Client: What is the starting design, and how does it sit on its target?

The target is a lipocalin-like domain-containing protein from Flavobacteriaceae: MKKLILFLIVGVLFSCSNSNEDVLQTGNIINPKFDVNKMIGAWVNQTVKVNGQVFDYEHREHCGIDVFAFYNREGNPYEYHENVYTDDNCASHGITLEWKVKENMLIFFFGENLVLTYEVISIDDTYFTVLTSDDYDNDGTIDTIEITAKREDPYGWFD

The starting design is a 64-residue minibinder: MEFVAAIRDDDGRLTFRFRDDDGTVHEVPVDDPDFDAALESMPDEEAAELLRALIRLRRRRIRR

In silico complex, binder last:
């Protein structure tokens, strides 16, 4: 519990620079430093780099592919959605959040509450790489996590 | 009710721990129908902490 609470506090501190209220009080896209239009679409995690060491992301391939997506559409703007297979019986769970962009930061909210912040390292038509800090092994040590995803829409969410 | 932690159990099953007002810790698997109801019934701030924990656990899915 205290490890998770401390980790959440650190996450809030990264998001609570002197401009945190400014992000919450303004539009969802503020002075972007990357092409937000390229972000729109579906993505599939490919690799995760933990403290400099690269690993393949483990999909439950007998069930399907874990997918996440960014939308910016009329009636439902700024939506992030992910669907993940959670067990070997092919149960899956979706998460829906609101996204915001400020400069090179990609920020996720549930209602008014900050959930997660990524630093966008690079994005092009094929790949999307982000950086975050996380207590990856629940030992109270903050790990540097770099995630690279490939543009792919295996379930036709954008058809 | 207070979110305590998100863990993987001995079988790798994703499980959330909650503490009630008496201090008793309850464990609810993510695929349990009570989990969705609990998430919908809790304050948004606590739901956000739980969602953050869930996302962190999902990001640990690596193949060595």
């Amino acid at each position: 519990m205290k490890k998770l609470i401390l980790f959440l506090i650190v996450g809030v501190l990264f998001s609570c620079s002197n401009s945190n209220e400014d992000v919450l009080q303004t539009g969802n896209i503020i002075n972007p430093k990357f092409d937000v239009n390229k972000m729109i679409g579906a993505w599939v995690n490919q690799t995760v780099k933990v403290n400099g060491q690269v690993f393949d992301y483990e999909h439950r391939e007998h069930c399907g592919i874990d997918v996440f997506a960014f939308y910016n559409r009329e009636g439902n703007p700024y939506e992030y959605h992910e669907n993940v297979y959670t067990d070997d019986n092919c149960a899956s769970h979706g998460i829906t959040l609101e996204w915001k962009v400020k400069e090179n930061m990609l920020i996720f909210f549930f209602g008014e509450n900050l959930v997660l912040t990524y630093e966008v390292i690079s994005i092009d038509d094929t790949y999307f790489t982000v950086l975050t800090s996380d207590d990856y092994d629940n030992d109270g040590t903050i790990d540097t996590i770099e995630i690279t995803a490939k543009r792919e829409d295996p379930y036709g969410w954008f058809d | 009710m207070e979110f305590v932690a998100a863990i993987r159990d001995d079988d790798g099953r994703l499980t959330f721990r909650f503490r009630d007002d008496d201090g008793t810790v309850h464990e609810v698997p993510v695929d349990d129908p009570d989990f969705d109801a609990a998430l919908e019934s809790m304050p948004d701030e606590e739901a956000a902490e739980l969602l953050r924990a869930l996302i962190r656990l999902r990001r640990r899915r690596i193949r060595r």

Consultant: The structures and binding effects here are all computed, not measured. The binder lays its second helix across the target's strands. Binder A47, L51 and L54 meet a hydrophobic patch formed by target F110 and I95, while binder R56, R58 and R59 pair with target D134 and E82. The tail continues past target F55 to E58.

Client: The first step is A48Y. What does that alanine touch?

Consultant: It rests against target N113 from the second helix. The mutation is predicted to impair binding, and no reliable pose emerges. A tyrosine ring may be too bulky where the helix lies this close.

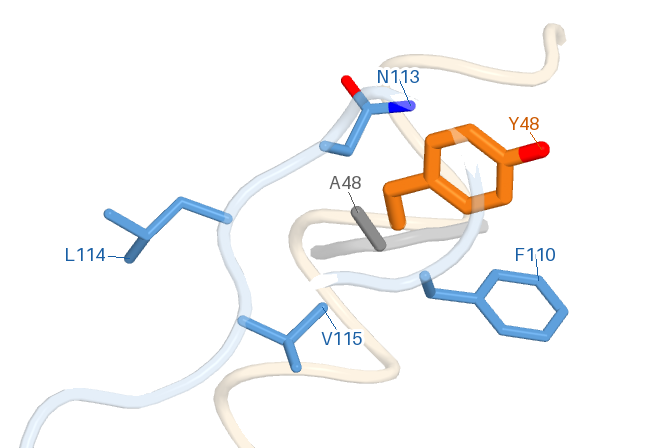
Binder A48Y near target F110, N113, L114 and V115, with the old side chain gray, the new one orange and target residues blue. These views use one predicted model apiece and draw its polar contacts as dashes; the text follows the consensus of the predictions, so the two can differ.

Client: What about F3Y, in the binder's first strand?

Consultant: F3 has no lasting contact with the target, and predicted binding is essentially unchanged. Tyrosine makes no steady contact either, although binder D36 and R58 gain hydrogen bonds to target H93. The starting sequence remains the working design.

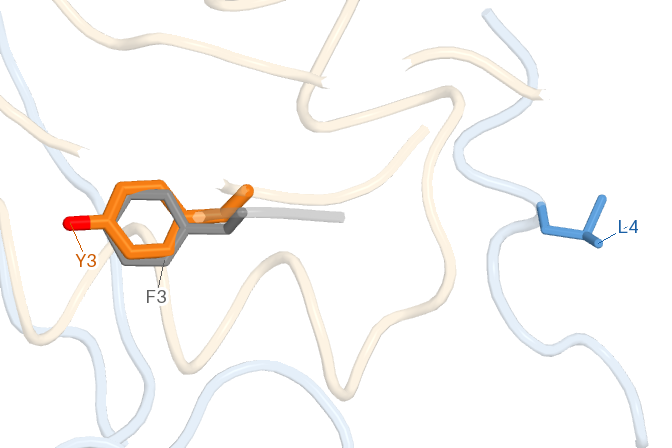
Binder F3Y, with target L4.

Client: And R64T, at the tip of the tail?

Consultant: R64 only grazes target F55. The mutation is predicted to leave binding about the same and is not kept. Threonine finds no partner and binder I62 leaves target Y136, while the same hydrogen bonds to target H93 appear. The terminal arginine seems to contribute little.

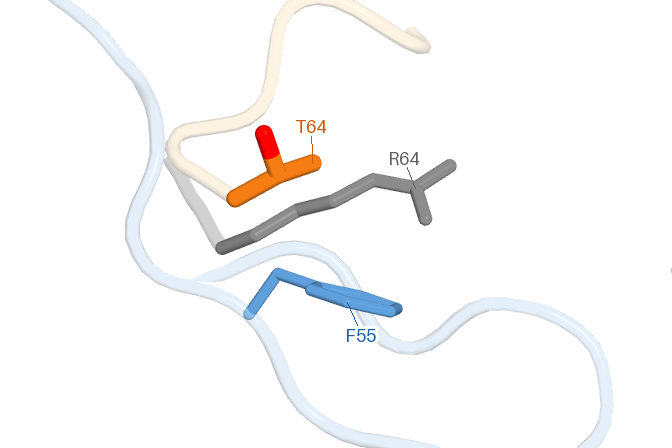
Binder R64T beside target F55.

Client: What does F3L do?

Consultant: It swaps the ring, which has no steady target partner, for an aliphatic side chain. No real change in binding is predicted. Leucine also stays off the interface, so the working design keeps F3.

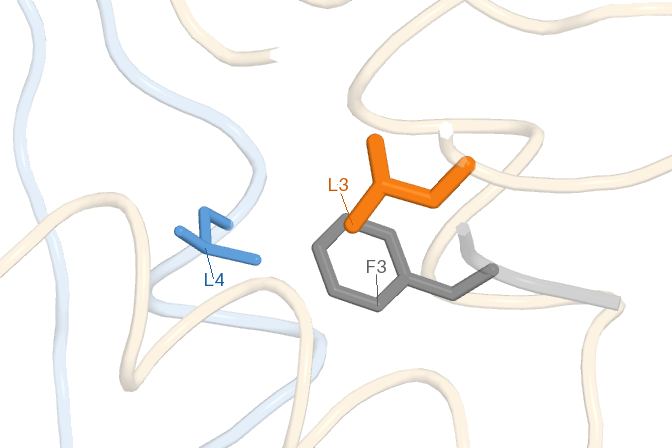
Binder F3L, shown with target L4.

Client: How about R59G, in the second helix?

Consultant: R59 forms a salt bridge with target E82, hydrogen-bonds to target Y80 and Y118, and lies against target I147. Predicted binding comes out about level. However, the variant has no dependable pose, so this is weak evidence that the arginine is dispensable. R59 stays.

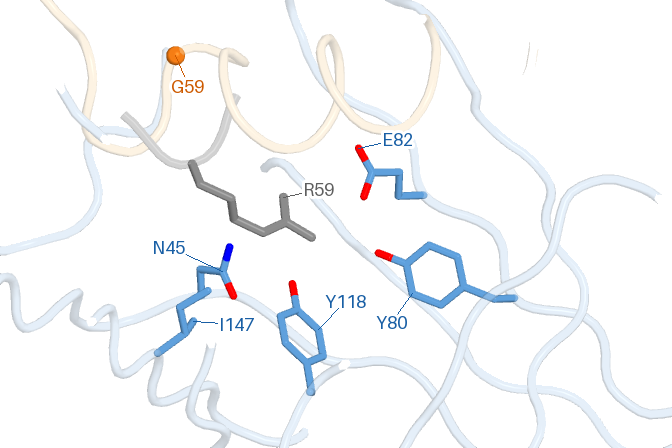
Binder R59G laid onto the earlier design's pose, among target N45, Y80, E82, Y118 and I147.

Client: And a charge in the first strand, with F3K?

Consultant: Again the outgoing phenylalanine has no steady contact, and the effect on predicted binding is negligible. Lysine engages nothing, and binder R60 loses a hydrogen bond to target Y136's backbone. Position 3 appears indifferent to these substitutions, and none is adopted.

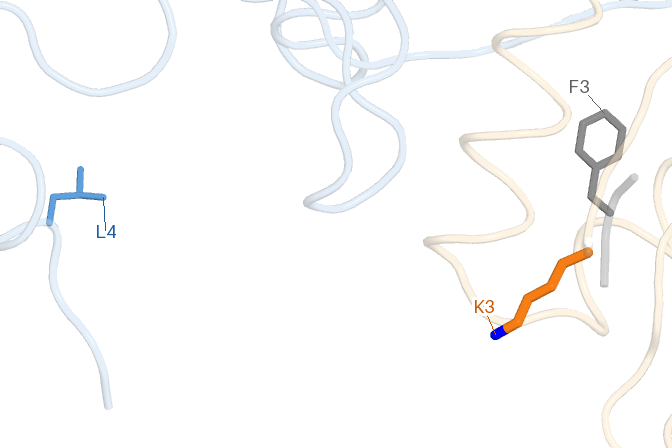
Binder F3K, with target L4 drawn.

Client: What happens with A48M/R61M?

Consultant: A48 touches target N113. R61, in the tail, lies on target Y57, forms a salt bridge with target D66 and hydrogen-bonds to the backbone of target E58 and Y85, though it sits near the like charge of target R60. Together the mutations are predicted to impair binding, and the pose is uncertain. Crowding at 48, as suspected for tyrosine, or the loss of arginine's polar contacts could be responsible.

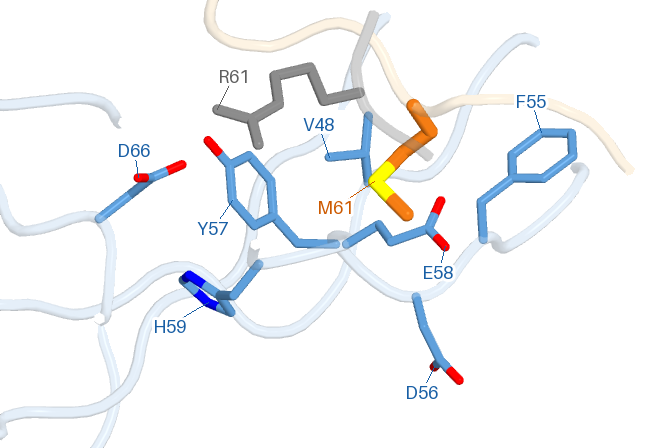
Binder R61M among target V48, F55, D56, Y57, E58, H59 and D66.

Client: And D31H/I55A?

Consultant: Binder D31 sits in a loop near the like-charged target D87, while binder I55 brushes target I95, L97, V115 and L116. The pair is predicted to make little difference to binding and is set aside. Histidine has no steady contact, and alanine just reaches target L116. The pose shifts: binder L51 gains target V115, but binder R56 loses its salt bridge to target D134. Gains and losses may cancel.

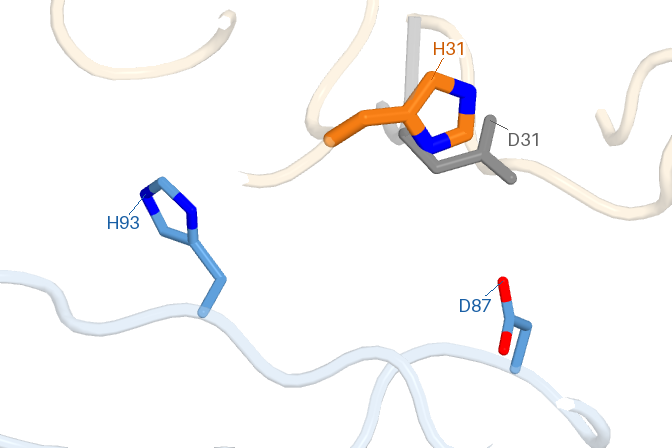
Binder D31H near target D87 and H93.

Client: What about D44E?

Consultant: D44, in the second helix, rests on target F110. This mutation is predicted to improve binding, and it enters the working design. Glutamate keeps F110, adds target G111, and hydrogen-bonds to target N113 and the backbone of target E112. The extra methylene probably lets the same charge reach this loop. Elsewhere, binder D36 and R58 gain hydrogen bonds to target H93, while binder R52 and R60 lose some to the target's backbone.

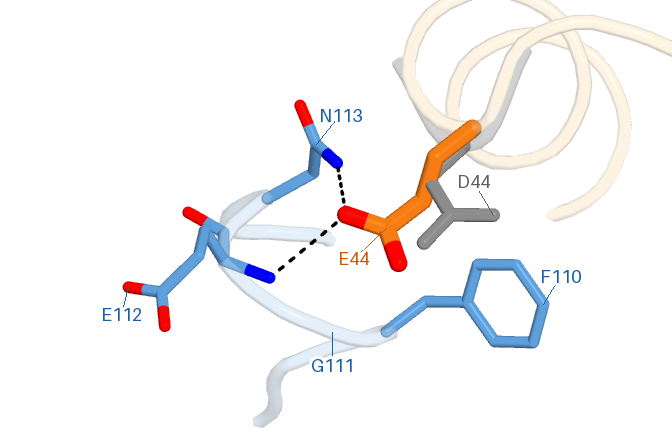
Binder D44E beside target F110, G111, E112 and N113.

Client: With E44 in place, how does R58P fare?

Consultant: R58 forms a salt bridge with target E82, hydrogen-bonds to target H93, and lies across target V84 and I95. Proline here is predicted to impair binding. It touches target Y57 and V84 in a shifted pose, with the polar contacts gone. Losing these, and putting a helix breaker in the binding helix, are both plausible causes.

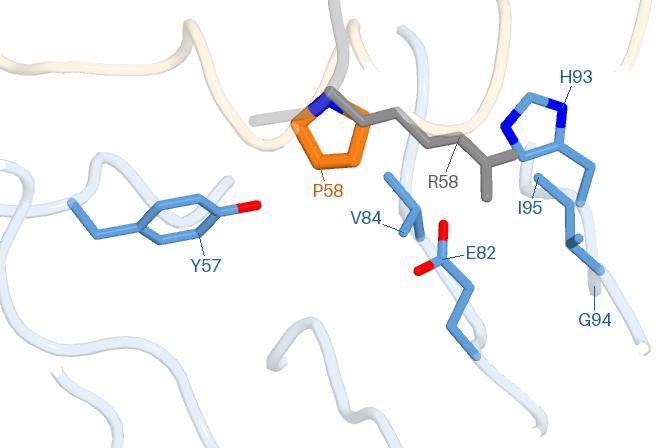
Binder R58P among target Y57, E82, V84, H93, G94 and I95.

Client: And L14V, in the binder's second strand?

Consultant: L14 has no steady contact with the target. Binding is predicted to improve, so V14 joins the working design. Valine makes no contact either, but binder D11, D31 and I55 gain contacts with target R60, T86 and I95 respectively, while binder L54 and R58 leave I95. Valine favors strands and may adjust the binder's fold, though the contacts do not establish a cause.

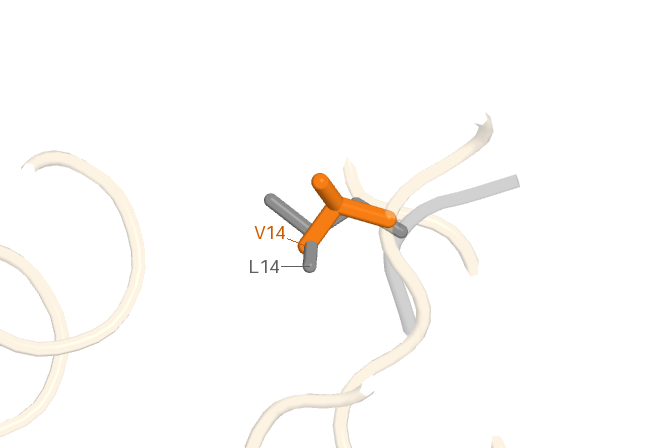
Binder L14V, with no target residue close enough to draw.

Client: What about R60K/R63E?

Consultant: Binder R60 leans on target Y136. Binder R63 pairs backbones with target D56, touches target E58 and forms a salt bridge with target E61. The prediction is that this combination impairs binding. Lysine keeps Y136 and hydrogen-bonds to the backbone there and at target D135, while glutamate gives up the old partners for Y136. An acid may suit that acidic stretch poorly, but neither mutation is tested alone.

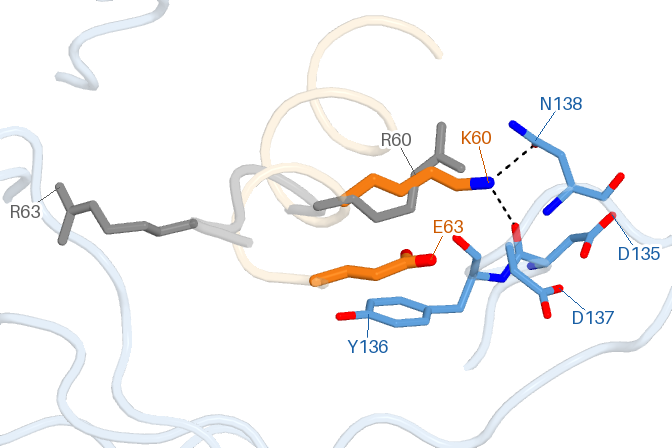
Binder R60K/R63E near target D135, Y136, D137 and N138, with the old binder laid onto the new pose.

Client: And R13L/D32T?

Consultant: Binder R13, in the second strand, skims target R60, T86 and D87. Binder D32, in a loop, has no steady partner. The pair is predicted to improve binding, and both are carried forward. Leucine makes no lasting contact and threonine grazes target H93. Binder D31 and D36 now lie against that histidine, while binder V30 leaves it. This rearrangement may help, but the credit cannot be divided between the mutations.

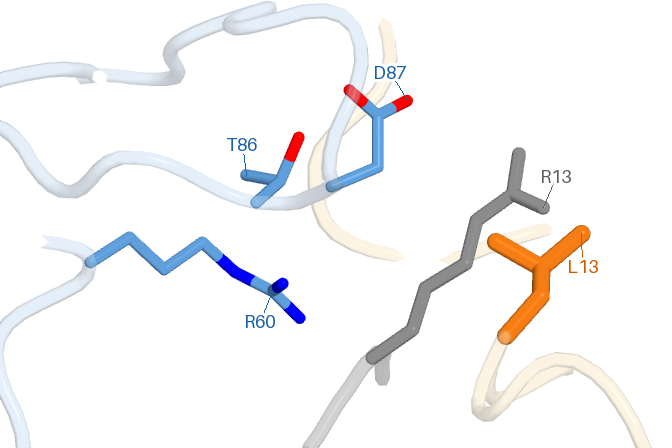
Binder R13L near target R60, T86 and D87.

Client: What do aromatic side chains do, as in R58W/R63Y?

Consultant: R58 currently holds target E82, V84 and H93, and R63 runs along target D56 and E58. These mutations are predicted to impair binding. Tryptophan covers target E82, V84, H93 and I95 without the salt bridge or hydrogen bonds. Tyrosine moves over to target V50, Y136, D137 and I145 and hydrogen-bonds to target D143, while binder R61 loses contact with target Y57 and E58. The added packing apparently fails to repay what is lost.

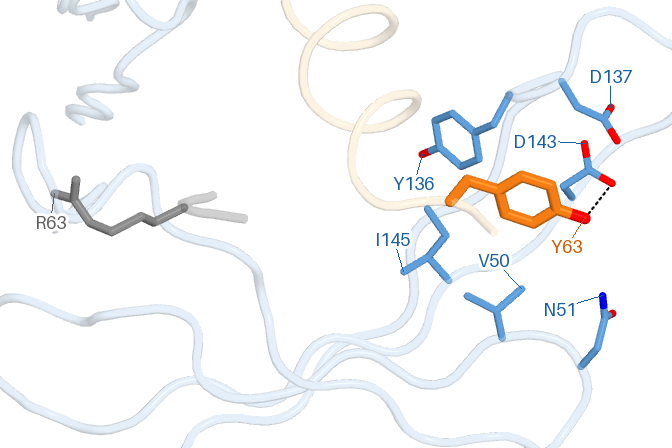
Binder R63Y among target V50, N51, Y136, D137, D143 and I145, with the old binder laid onto the new pose.

Client: How about R52Q/R58K?

Consultant: Binder R52 hydrogen-bonds to the backbone of target L114 and touches target V115, and R58 bridges target E82 and H93. Binding is predicted to be severely impaired, and no trustworthy pose is found. Lysine keeps the charge but lacks arginine's broad hydrogen-bonding group, and glutamine is shorter and neutral. Either loss could matter.

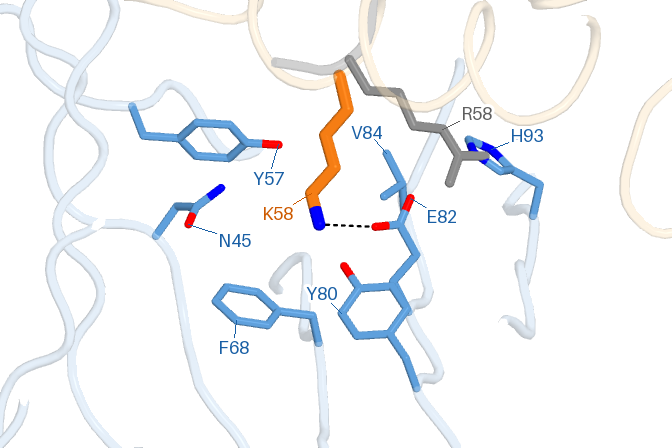
Binder R58K among target N45, Y57, F68, Y80, E82, V84 and H93.

Client: And R58P/R59G together?

Consultant: Both arginines pair with target E82, with R58 also bonding to target H93 and R59 to target Y80 and Y118. Replacing them is predicted to impair binding greatly. The pose shifts, proline meets target Y57 and V84, and glycine only skims target V48, I145 and I147. E82 loses both partners, and adjacent proline and glycine probably destabilize the helix.

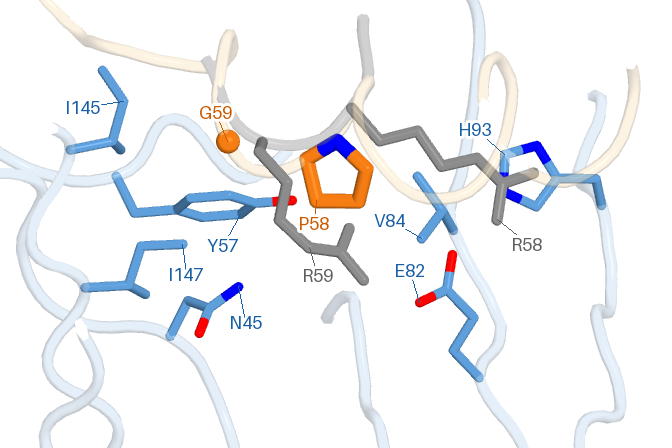
Binder R58P/R59G among target N45, Y57, E82, V84, H93, I145 and I147.

Client: What about R59G alone, on the current working design?

Consultant: It removes that arginine's links to target E82, Y80 and Y118. This time the mutation is predicted to impair binding sharply. Glycine just brushes target Y136, and binder D31 and D36 lose target T86 and H93. The contrast with the neutral result on the starting design suggests that the value of R59 depends on the rest of the binder, although that earlier pose is uncertain.

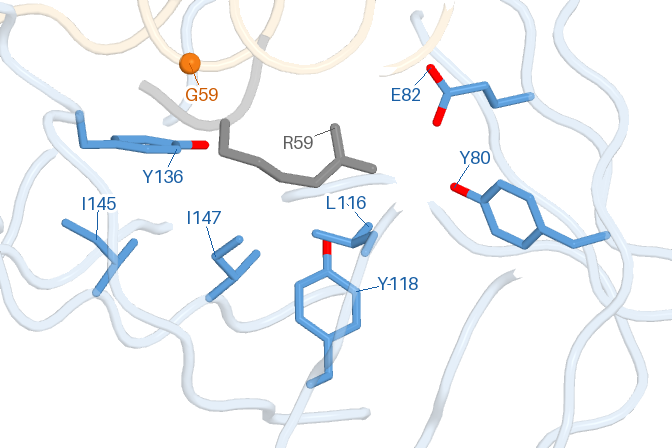
Binder R59G among target Y80, E82, L116, Y118, Y136, I145 and I147.

Client: And A6E, in the first strand?

Consultant: A6 has no steady target contact. Glutamate is predicted to improve binding and is kept. It only grazes target N138, but binder D11 gains hydrogen bonds to target N89 and the backbone of target D88, and binder D31 gains one to target H93. The benefit may therefore be indirect.

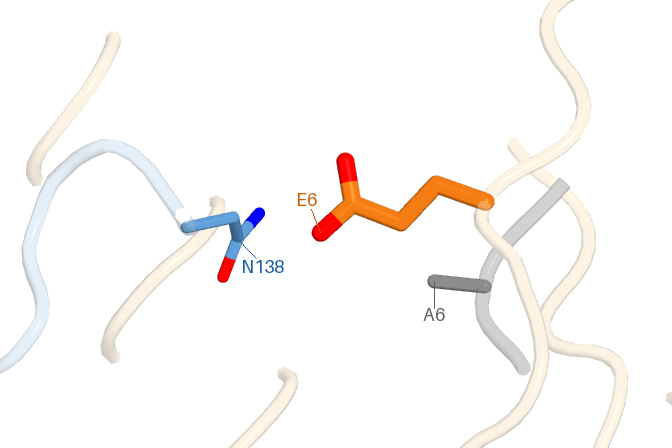
Binder A6E near target N138.

Client: Which design comes out best overall?

Consultant: The one carrying A6E/R13L/L14V/D32T/D44E. It is predicted to bind far better than the start, with a confidently modelled interface.

Its sequence is: MEFVAEIRDDDGLVTFRFRDDDGTVHEVPVDTPDFDAALESMPEEEAAELLRALIRLRRRRIRR

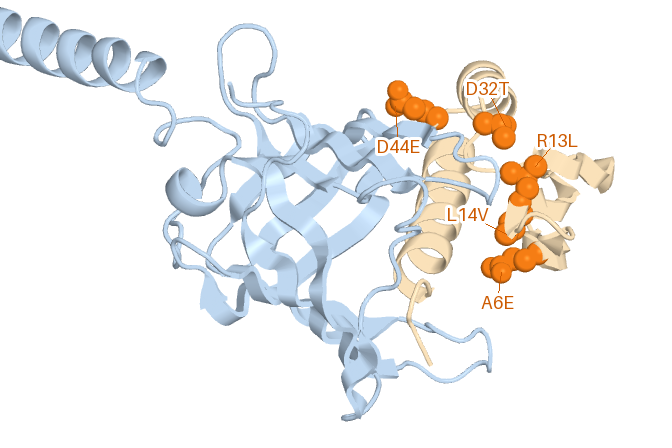
The whole final complex, with the target pale blue, the binder pale orange and side chains that differ from the start as orange spheres.

Client: So what does this target want from a binder?

Consultant: The predictions favor an intact helix with arginines at binder positions 58 and 59, sharing target E82 and reaching target H93 and Y118. They favor glutamate over aspartate at 44, for reach to the loop by target F110, and a small residue at 48, against target N113. In the best model, hydrophobic binder A47, L51 and I55 cover target F110, I95, V115 and L116, binder R56 and R61 pair with target D134 and D66, and binder D11, D31 and D36 hydrogen-bond to target N89 or H93. Most of those are not tested singly.

Away from the main contacts, the predictions favor binder E6, V14 and the L13/T32 pair, probably through indirect effects, while positions 3 and 64 tolerate the changes tried. They argue against bulk at 48, proline at 58 and glycine at 59 in the improved design. On the less direct evidence of paired mutations, they also argue against trading the helix and tail arginines for aromatic, acidic or shorter side chains.